The target is a cysteine-rich CPCC protein from Gammaproteobacteria, possibly a single domain of it: METCACCGFNTIGEKGCYEICDICYWEDDNVQEADPWFPGGANSPSLYQAQLNFQKFGAMEERFTSNVREPNAEDKRNPKWRSLSVEDKSYCTTPSEIEKVWGTSHSTSYNYWERNA

The starting binder is a nanobody: QVQLVESGGGLVQAGDSLRLSCAASGRTITTGVMGWFRQALGKEREFVAVINLDDGSTYYTDSVKGRFTISRDNAKNTVYLQMNSLKPEDTAVYYCARVSRGFDYLYDWRSRVAYWGQGTQVTVSS

Folding the sequences together gives this model.
Amino acid sequence: METCACCGFNTIGEKGCYEICDICYWEDDNVQEADPWFPGGANSPSLYQAQLNFQKFGAMEERFTSNVREPNAEDKRNPKWRSLSVEDKSYCTTPSEIEKVWGTSHSTSYNYWERNA
Amino acid sequence: QVQLVESGGGLVQAGDSLRLSCAASGRTITTGVMGWFRQALGKEREFVAVINLDDGSTYYTDSVKGRFTISRDNAKNTVYLQMNSLKPEDTAVYYCARVSRGFDYLYDWRSRVAYWGQGTQVTVSS
Repeated sequence: METCACCGFNTIGEKGCYEICDICYWEDDNVQEADPWFPGGANSPSLYQAQLNFQKFGAMEERFTSNVREPNAEDKRNPKWRSLSVEDKSYCTTPSEIEKVWGTSHSTSYNYWERNA
Repeated sequence: QVQLVESGGGLVQAGDSLRLSCAASGRTITTGVMGWFRQALGKEREFVAVINLDDGSTYYTDSVKGRFTISRDNAKNTVYLQMNSLKPEDTAVYYCARVSRGFDYLYDWRSRVAYWGQGTQVTVSS
């Protein structure tokens, strides 16, 4: 299981396949994960805003609060995952570079929490 | 892995009805967007219909509005396309697909499809 970029739980079966996290309802979108301040992809909020929304509402967007589930004892949170900070913005990939990695071969290369660990 | 298997295609006459099924296996699909697309011989694949499994909303290409209905049965992990008043121009291979919520059904759907079924042939004779 792969890590949901929005909530840090290992809820994603395959990156790059538009799977939706059961816990926060973030849809796995390589473009928005490569550029965490990019809104309007698979998800209306950017990844950064979605993380803030999760902290406030328990979902990546308030309209999905009835669609999500609480994490339970069998859910594993990736211990390396952390929320985004404004300093991470300097590592964003441009939209043209994102088109080159569209597909499965680069789906995890934008795991911002693995940079400068 | 998720696999999508279409069924229900066949040879029919103009004015007839068919119901296509898209059964998902490997993972239960109850969230996000599923769609039907079609490809006629010698033409590019085109969008037909989508259903958002989160809220049940649907959208159709203009040429099928009022004739085709997309629906789902979550208990059977299956999405359907009810095709009424079939015309010869509906002749195509019909594909089921998993699609992103950011789907732009007019222009950029190709980059928004995660996986396809193998397709089922629908042939409508005059």

The site centers on target strands bearing aromatic Y18 and Y25, hydrophobic I20, and acidic E19 and E27, bordered by loops and by W102 in a helix. The nanobody meets it with all three binding loops, CDR1, CDR2 and especially CDR3. Numbering runs sequentially along each chain and follows no antibody scheme.

Each design mutates the parent, meaning the best binder so far. All structures and outcomes here come from a structural model, so they are plausible predictions that no experiment has checked.

Problem: In CDR3, S111 touches target W102 and hydrogen-bonds through its backbone to target Y18, while R112 forms a salt bridge with target D29. What does S111R/R112W do?

Solution: It brings a predicted gain and becomes the parent. R111 keeps both of the serine's contacts, and W112 trades the salt bridge for packing against target G41 and W102. A broad aromatic ring may suit this patch better than a charge, though either mutation could be responsible.

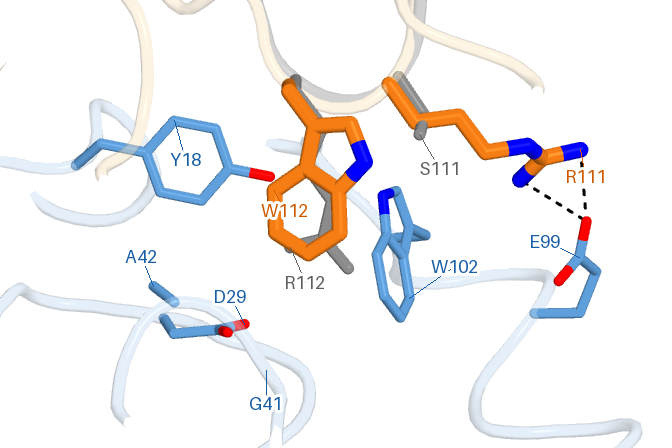
S111R/R112W near target Y18, D29, G41 and W102, with old side chains gray, new ones orange and target residues blue. These views use one predicted model apiece and draw its polar contacts as dashes; the discussion ignores those that don't recur across predictions.

Problem: R101 in CDR3 forms a salt bridge with target E27, hydrogen-bonds to target N43 and the Y25 backbone, and rests against target I20 and F64. Binder A114 touches target C17 and Y18. How does R101Y/A114P fare?

Solution: The calculation strongly disfavors it and finds no reliable binding pose. Tyrosine probably cannot replace arginine's charged network, and proline may distort the loop.

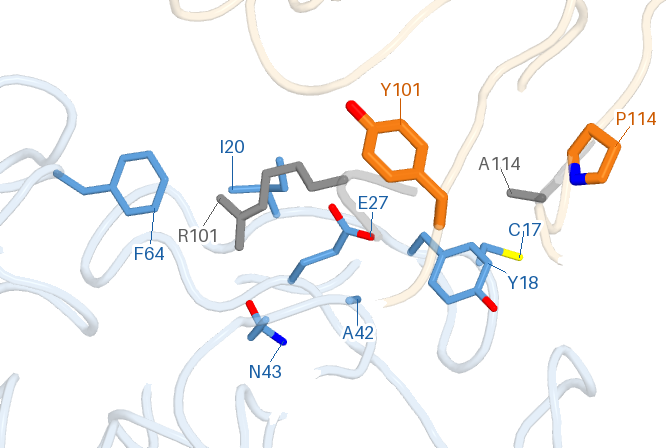
R101Y/A114P overlaid on the parent's pose, near target C17, Y18, E27 and N43.

Problem: Binder R111 and W112 both lean on target W102, and also contact target Y18 and G41, respectively. What follows from R111S/W112Y?

Solution: A large predicted loss follows, with no dependable complex. The smaller ring may cover the patch less well, but its effect cannot be separated from the return to serine.

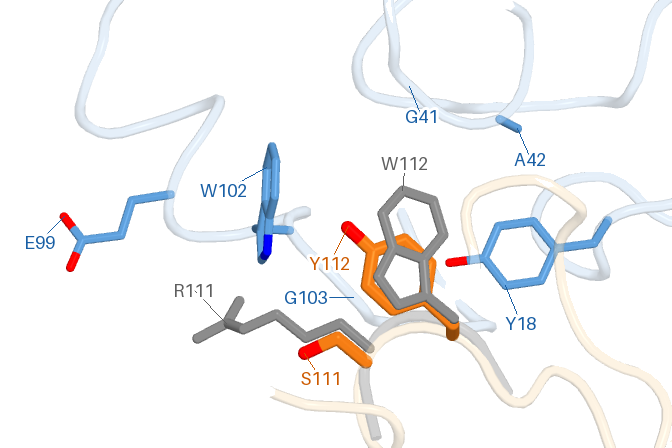
R111S/W112Y beside target Y18, G41, E99 and W102.

Problem: G32 in CDR1 only grazes target I20. S100 in CDR3 sits against target Y18 and hydrogen-bonds to target E27. What is the effect of G32M/S100F?

Solution: This design is heavily disfavored, and the model cannot place it with confidence. Both mutations add bulk where room may be scarce, and phenylalanine has no hydroxyl to offer target E27.

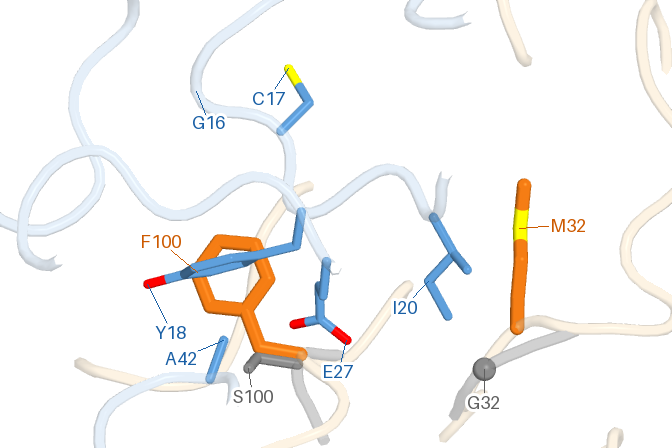
G32M/S100F overlaid on the parent's pose, near target Y18, I20 and E27.

Problem: D54 in CDR2 touches and hydrogen-bonds to target Y25, while S100 contacts target Y18 and E27. What happens with D54F/S100L?

Solution: The predicted loss is large, and the pose is uncertain. Neither hydrophobic side chain can make the hydrogen bond it replaces, which is a plausible cause.

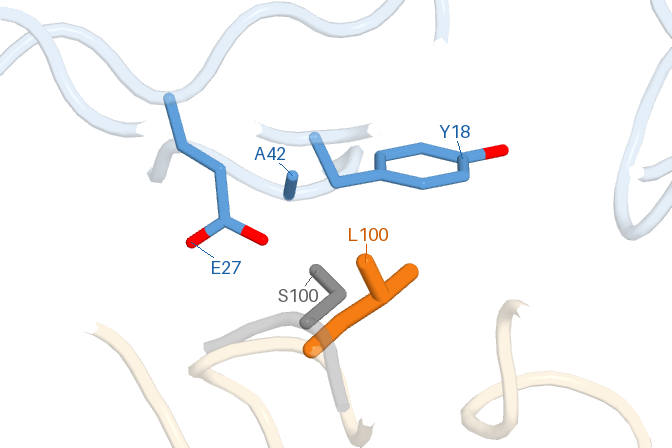
S100L beside target Y18, E27 and A42.

Problem: T31 in CDR1 rests on target Y25, and S100 lies by target Y18 and E27. How does T31Y/S100P compare with the parent?

Solution: It is disfavored by the calculation. Y31 reaches target I20 as well as Y25, and P100 meets target Y18 and A42 but lacks the bond to E27. The backbone bond to target Y18 passes from R111 to W112, while R111 bonds to the target G103 backbone. The added packing apparently fails to offset the missing hydroxyl or the loop's rearrangement.

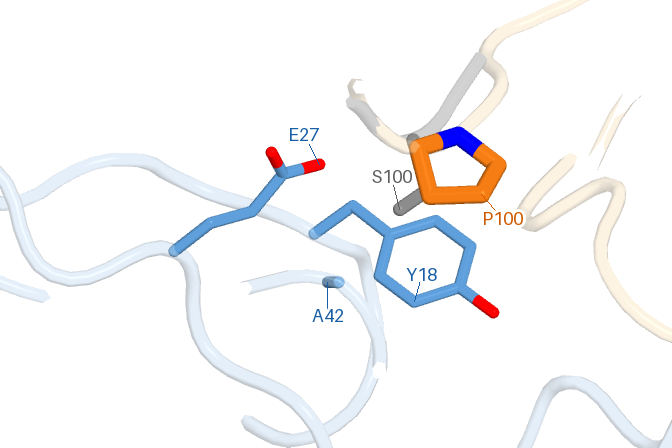
S100P with target Y18, E27 and A42.

Problem: R27 in CDR1 forms a salt bridge with target E19, and D54 bonds to target Y25. What comes of R27L/D54S?

Solution: The result is a large predicted loss, without a trustworthy pose. Leucine cannot pair with an acid, and serine may be too short to reach the tyrosine.

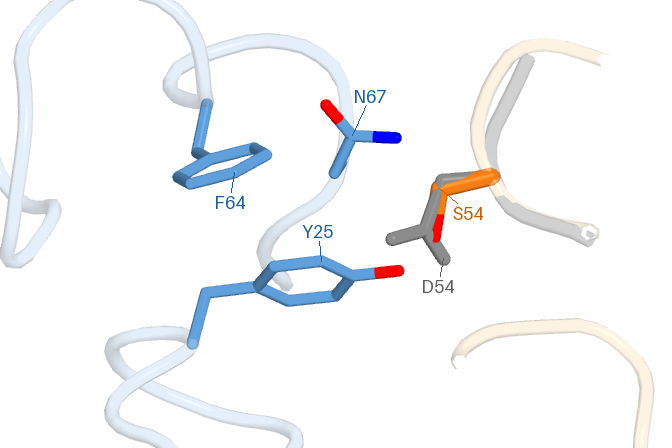
D54S overlaid on the parent's pose, near target Y25, F64 and N67.

Problem: S100N/R111S changes the serine contacting target Y18 and E27 and the arginine contacting target Y18 and W102. How does it fare?

Solution: It is strongly disfavored, and no clear binding mode emerges. Asparagine is polar but may lack the right size or geometry to replace serine, and removing R111 could also contribute.

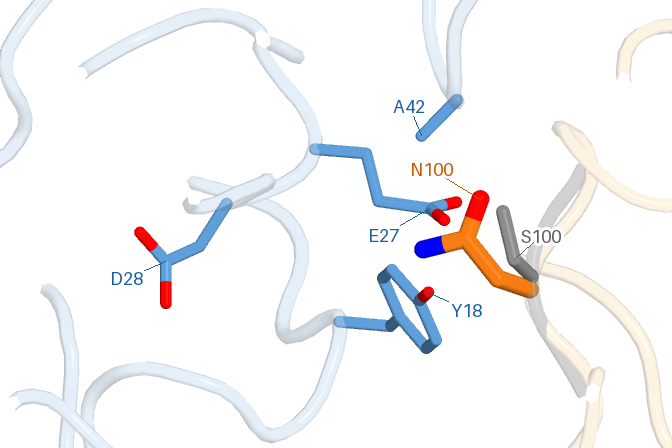
S100N overlaid on the parent's pose, near target Y18, E27 and A42.

Problem: D54 bonds to target Y25, and R111 contacts target Y18 and W102. What if both become aromatic, in D54F/R111Y?

Solution: The model predicts a loss. Y111 preserves the arginine's contacts, but F54 leaves target Y25 for N67, and binder R101 slips off target I20 and F64. The missing bond to target Y25 is a likely, though unproven, cause.

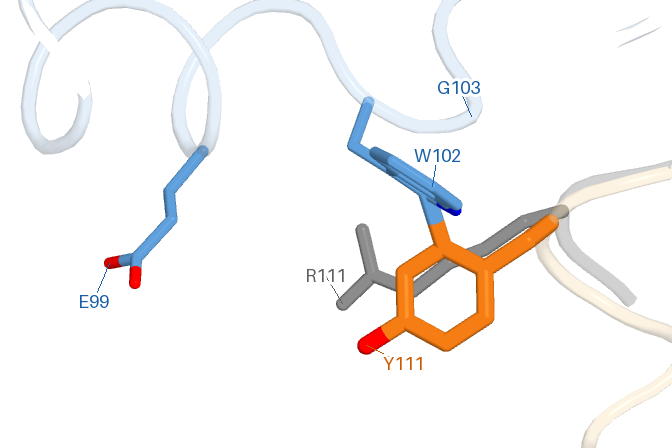
R111Y beside target E99, W102 and G103.

Problem: R27 pairs with target E19, and W112 lies against target G41 and W102. What does R27Y/W112R bring?

Solution: It brings a predicted loss. Y27 touches target I20 in place of the salt bridge. R112 hydrogen-bonds to target Y18 and touches W102 but misses G41, and binder R101 loses target F64. The new contacts seem to be worth less than those given up.

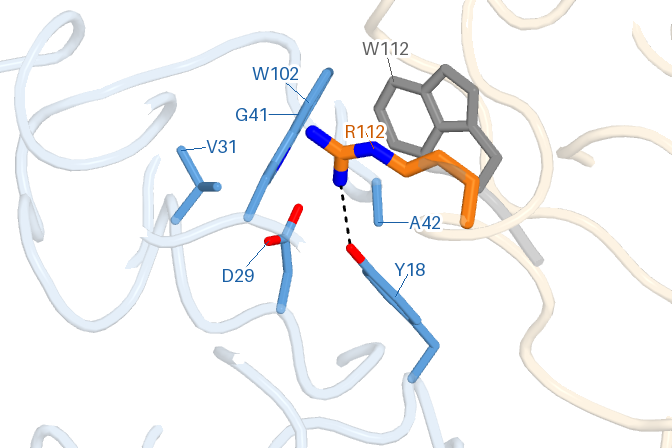
W112R among target Y18, D29, G41 and W102.

Problem: R27V/S100N alters the binder's partner for target E19 and the serine at target Y18 and E27. What is the outcome?

Solution: The calculation heavily disfavors this design and leaves its placement unresolved. S100N has now appeared in two large losses, which casts suspicion on it, although valine also forfeits a salt bridge.

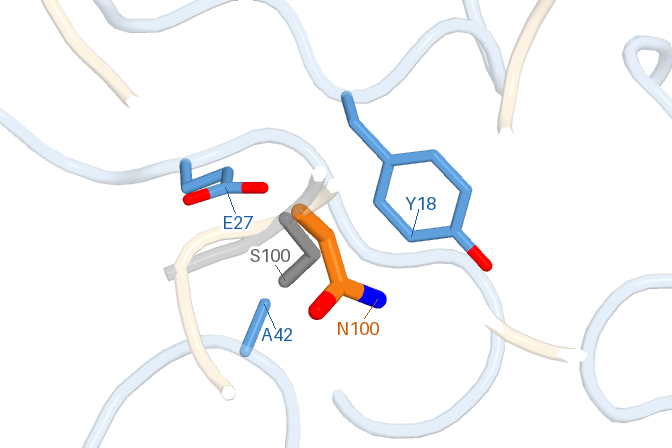
S100N beside target Y18, E27 and A42.

Problem: G32 brushes target I20, and G102 in CDR3 makes only slight contact with target G41 and A42. What happens when G32Q/G102D gives both a side chain?

Solution: There is a large predicted loss, with no credible pose to inspect. Glutamine may crowd the interface, or aspartate may be unwelcome near the target loop's carbonyl oxygens.

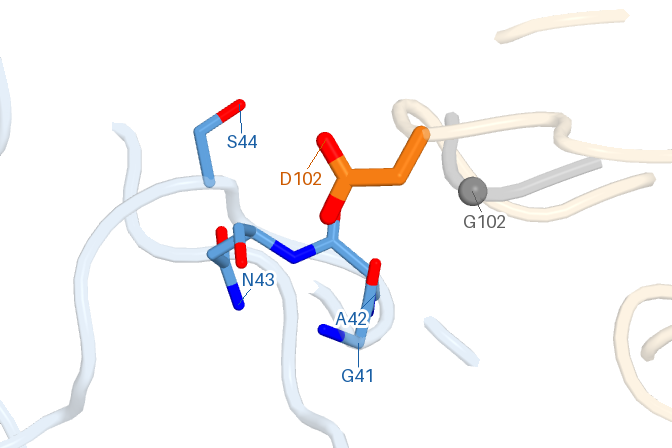
G102D overlaid on the parent's pose, near target G41, A42 and N43.

Problem: T31 touches target Y25, while G102 skims target G41 and A42. How does T31R/G102S fare?

Solution: It is favored by the calculation and becomes the parent. R31 lies along target I20, D22 and Y25, forming a salt bridge with D22 and a hydrogen bond to the target N67 backbone. S102 touches target A42 and bonds to its backbone. Elsewhere, binder R27 and Y115 pick up target G13 and C17, respectively, and R101 shifts its packing from target I20 and F64 to Y25. Both mutations appear to find unused polar partners, so neither gets sole credit.

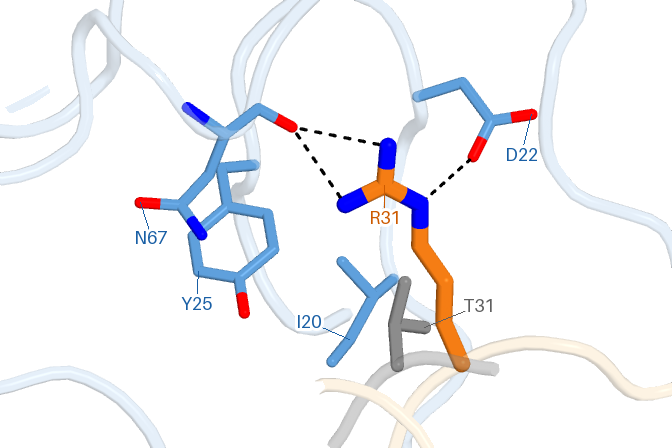
T31R among target I20, D22, Y25 and N67.

Problem: V33 in CDR1 has no consistent contact with the target, and D54 touches and bonds to target Y25. What does V33L/D54E do?

Solution: It yields a predicted gain, and both mutations are carried forward. E54 makes the same contacts as aspartate, and L33 still has no lasting partner, so the contacts do not explain the result. A more comfortable reach or better packing within the nanobody is possible.

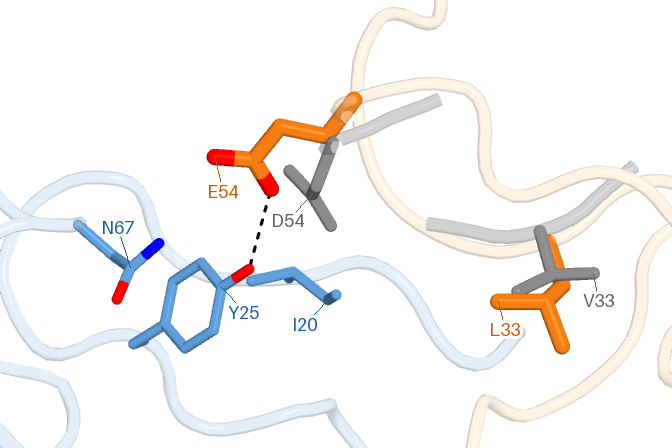
V33L/D54E with target I20, Y25 and N67.

Problem: R98 in CDR3 hydrogen-bonds to the target Y18 backbone, and R101 engages target Y25, E27 and N43. What follows from R98N/R101N?

Solution: The predicted loss is large, and the model settles on no convincing complex. Short, neutral asparagines probably cannot reach the arginines' partners, and they offer no charge to target E27.

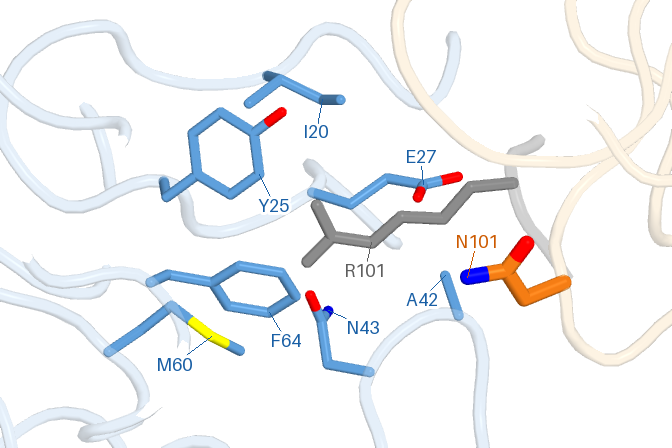
R101N near target Y25, E27 and N43.

Problem: R101 bonds to target Y25, E27 and N43, while Y115 in CDR3 rests on target C17. How does R101Q/Y115H compare with the parent?

Solution: It is strongly disfavored, with no reliable pose. Glutamine is longer than asparagine but still neutral, consistent with a need for arginine's charge and reach. Histidine may also cover target C17 less well.

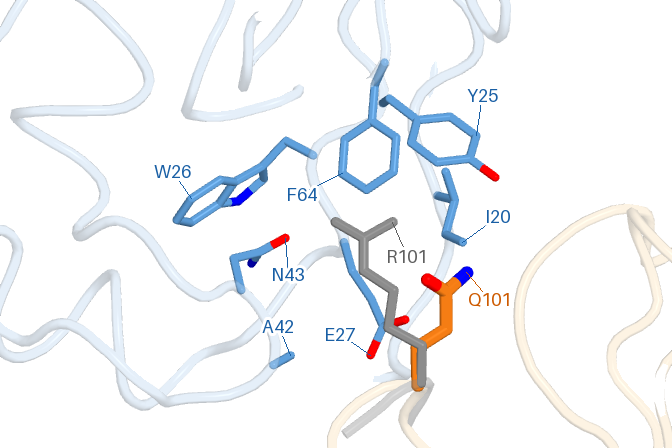
R101Q overlaid on the parent's pose, near target Y25, E27 and N43.

The best design overall carries T31R/V33L/D54E/G102S/S111R/R112W, a large predicted gain over the start, with a confidently modelled interface. Its sequence is: QVQLVESGGGLVQAGDSLRLSCAASGRTITRGLMGWFRQALGKEREFVAVINLEDGSTYYTDSVKGRFTISRDNAKNTVYLQMNSLKPEDTAVYYCARVSRSFDYLYDWRRWVAYWGQGTQVTVSS

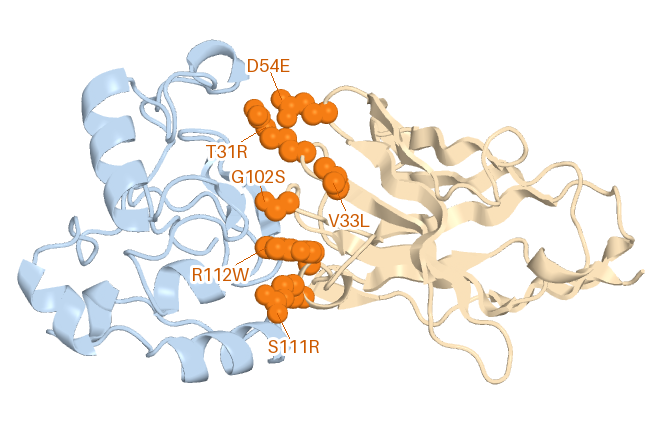
The final complex, with the target pale blue, the binder pale orange and side chains that differ from the start as orange spheres.

The predictions favor a binder that meets this target's acids with long, positive side chains. In the final model, binder R27, R31, R101 and R111 pair with target E19, D22, E27 and E99, respectively. R101 appears central, since it also bonds to target Y25 and N43, while R98 holds the target Y18 backbone.

On either side of R101, small hydroxyl side chains are favored: S100 for target E27, and S102 for the backbone of target G41 and A42. Position 54 suits an acid that can hydrogen-bond to target Y25. Nonpolar packing completes the interface, with W112 against target G41 and W102, A114 against target C17 and Y18, and Y115 against target C17.

The calculation disfavors designs that remove the arginines, replace S100, enlarge G32, put aspartate at 102, or give up the acid at 54 or the tryptophan at 112. Because mutations always come in pairs here, these warnings are firmest where several replacements agree, at binder positions 27, 100 and 101.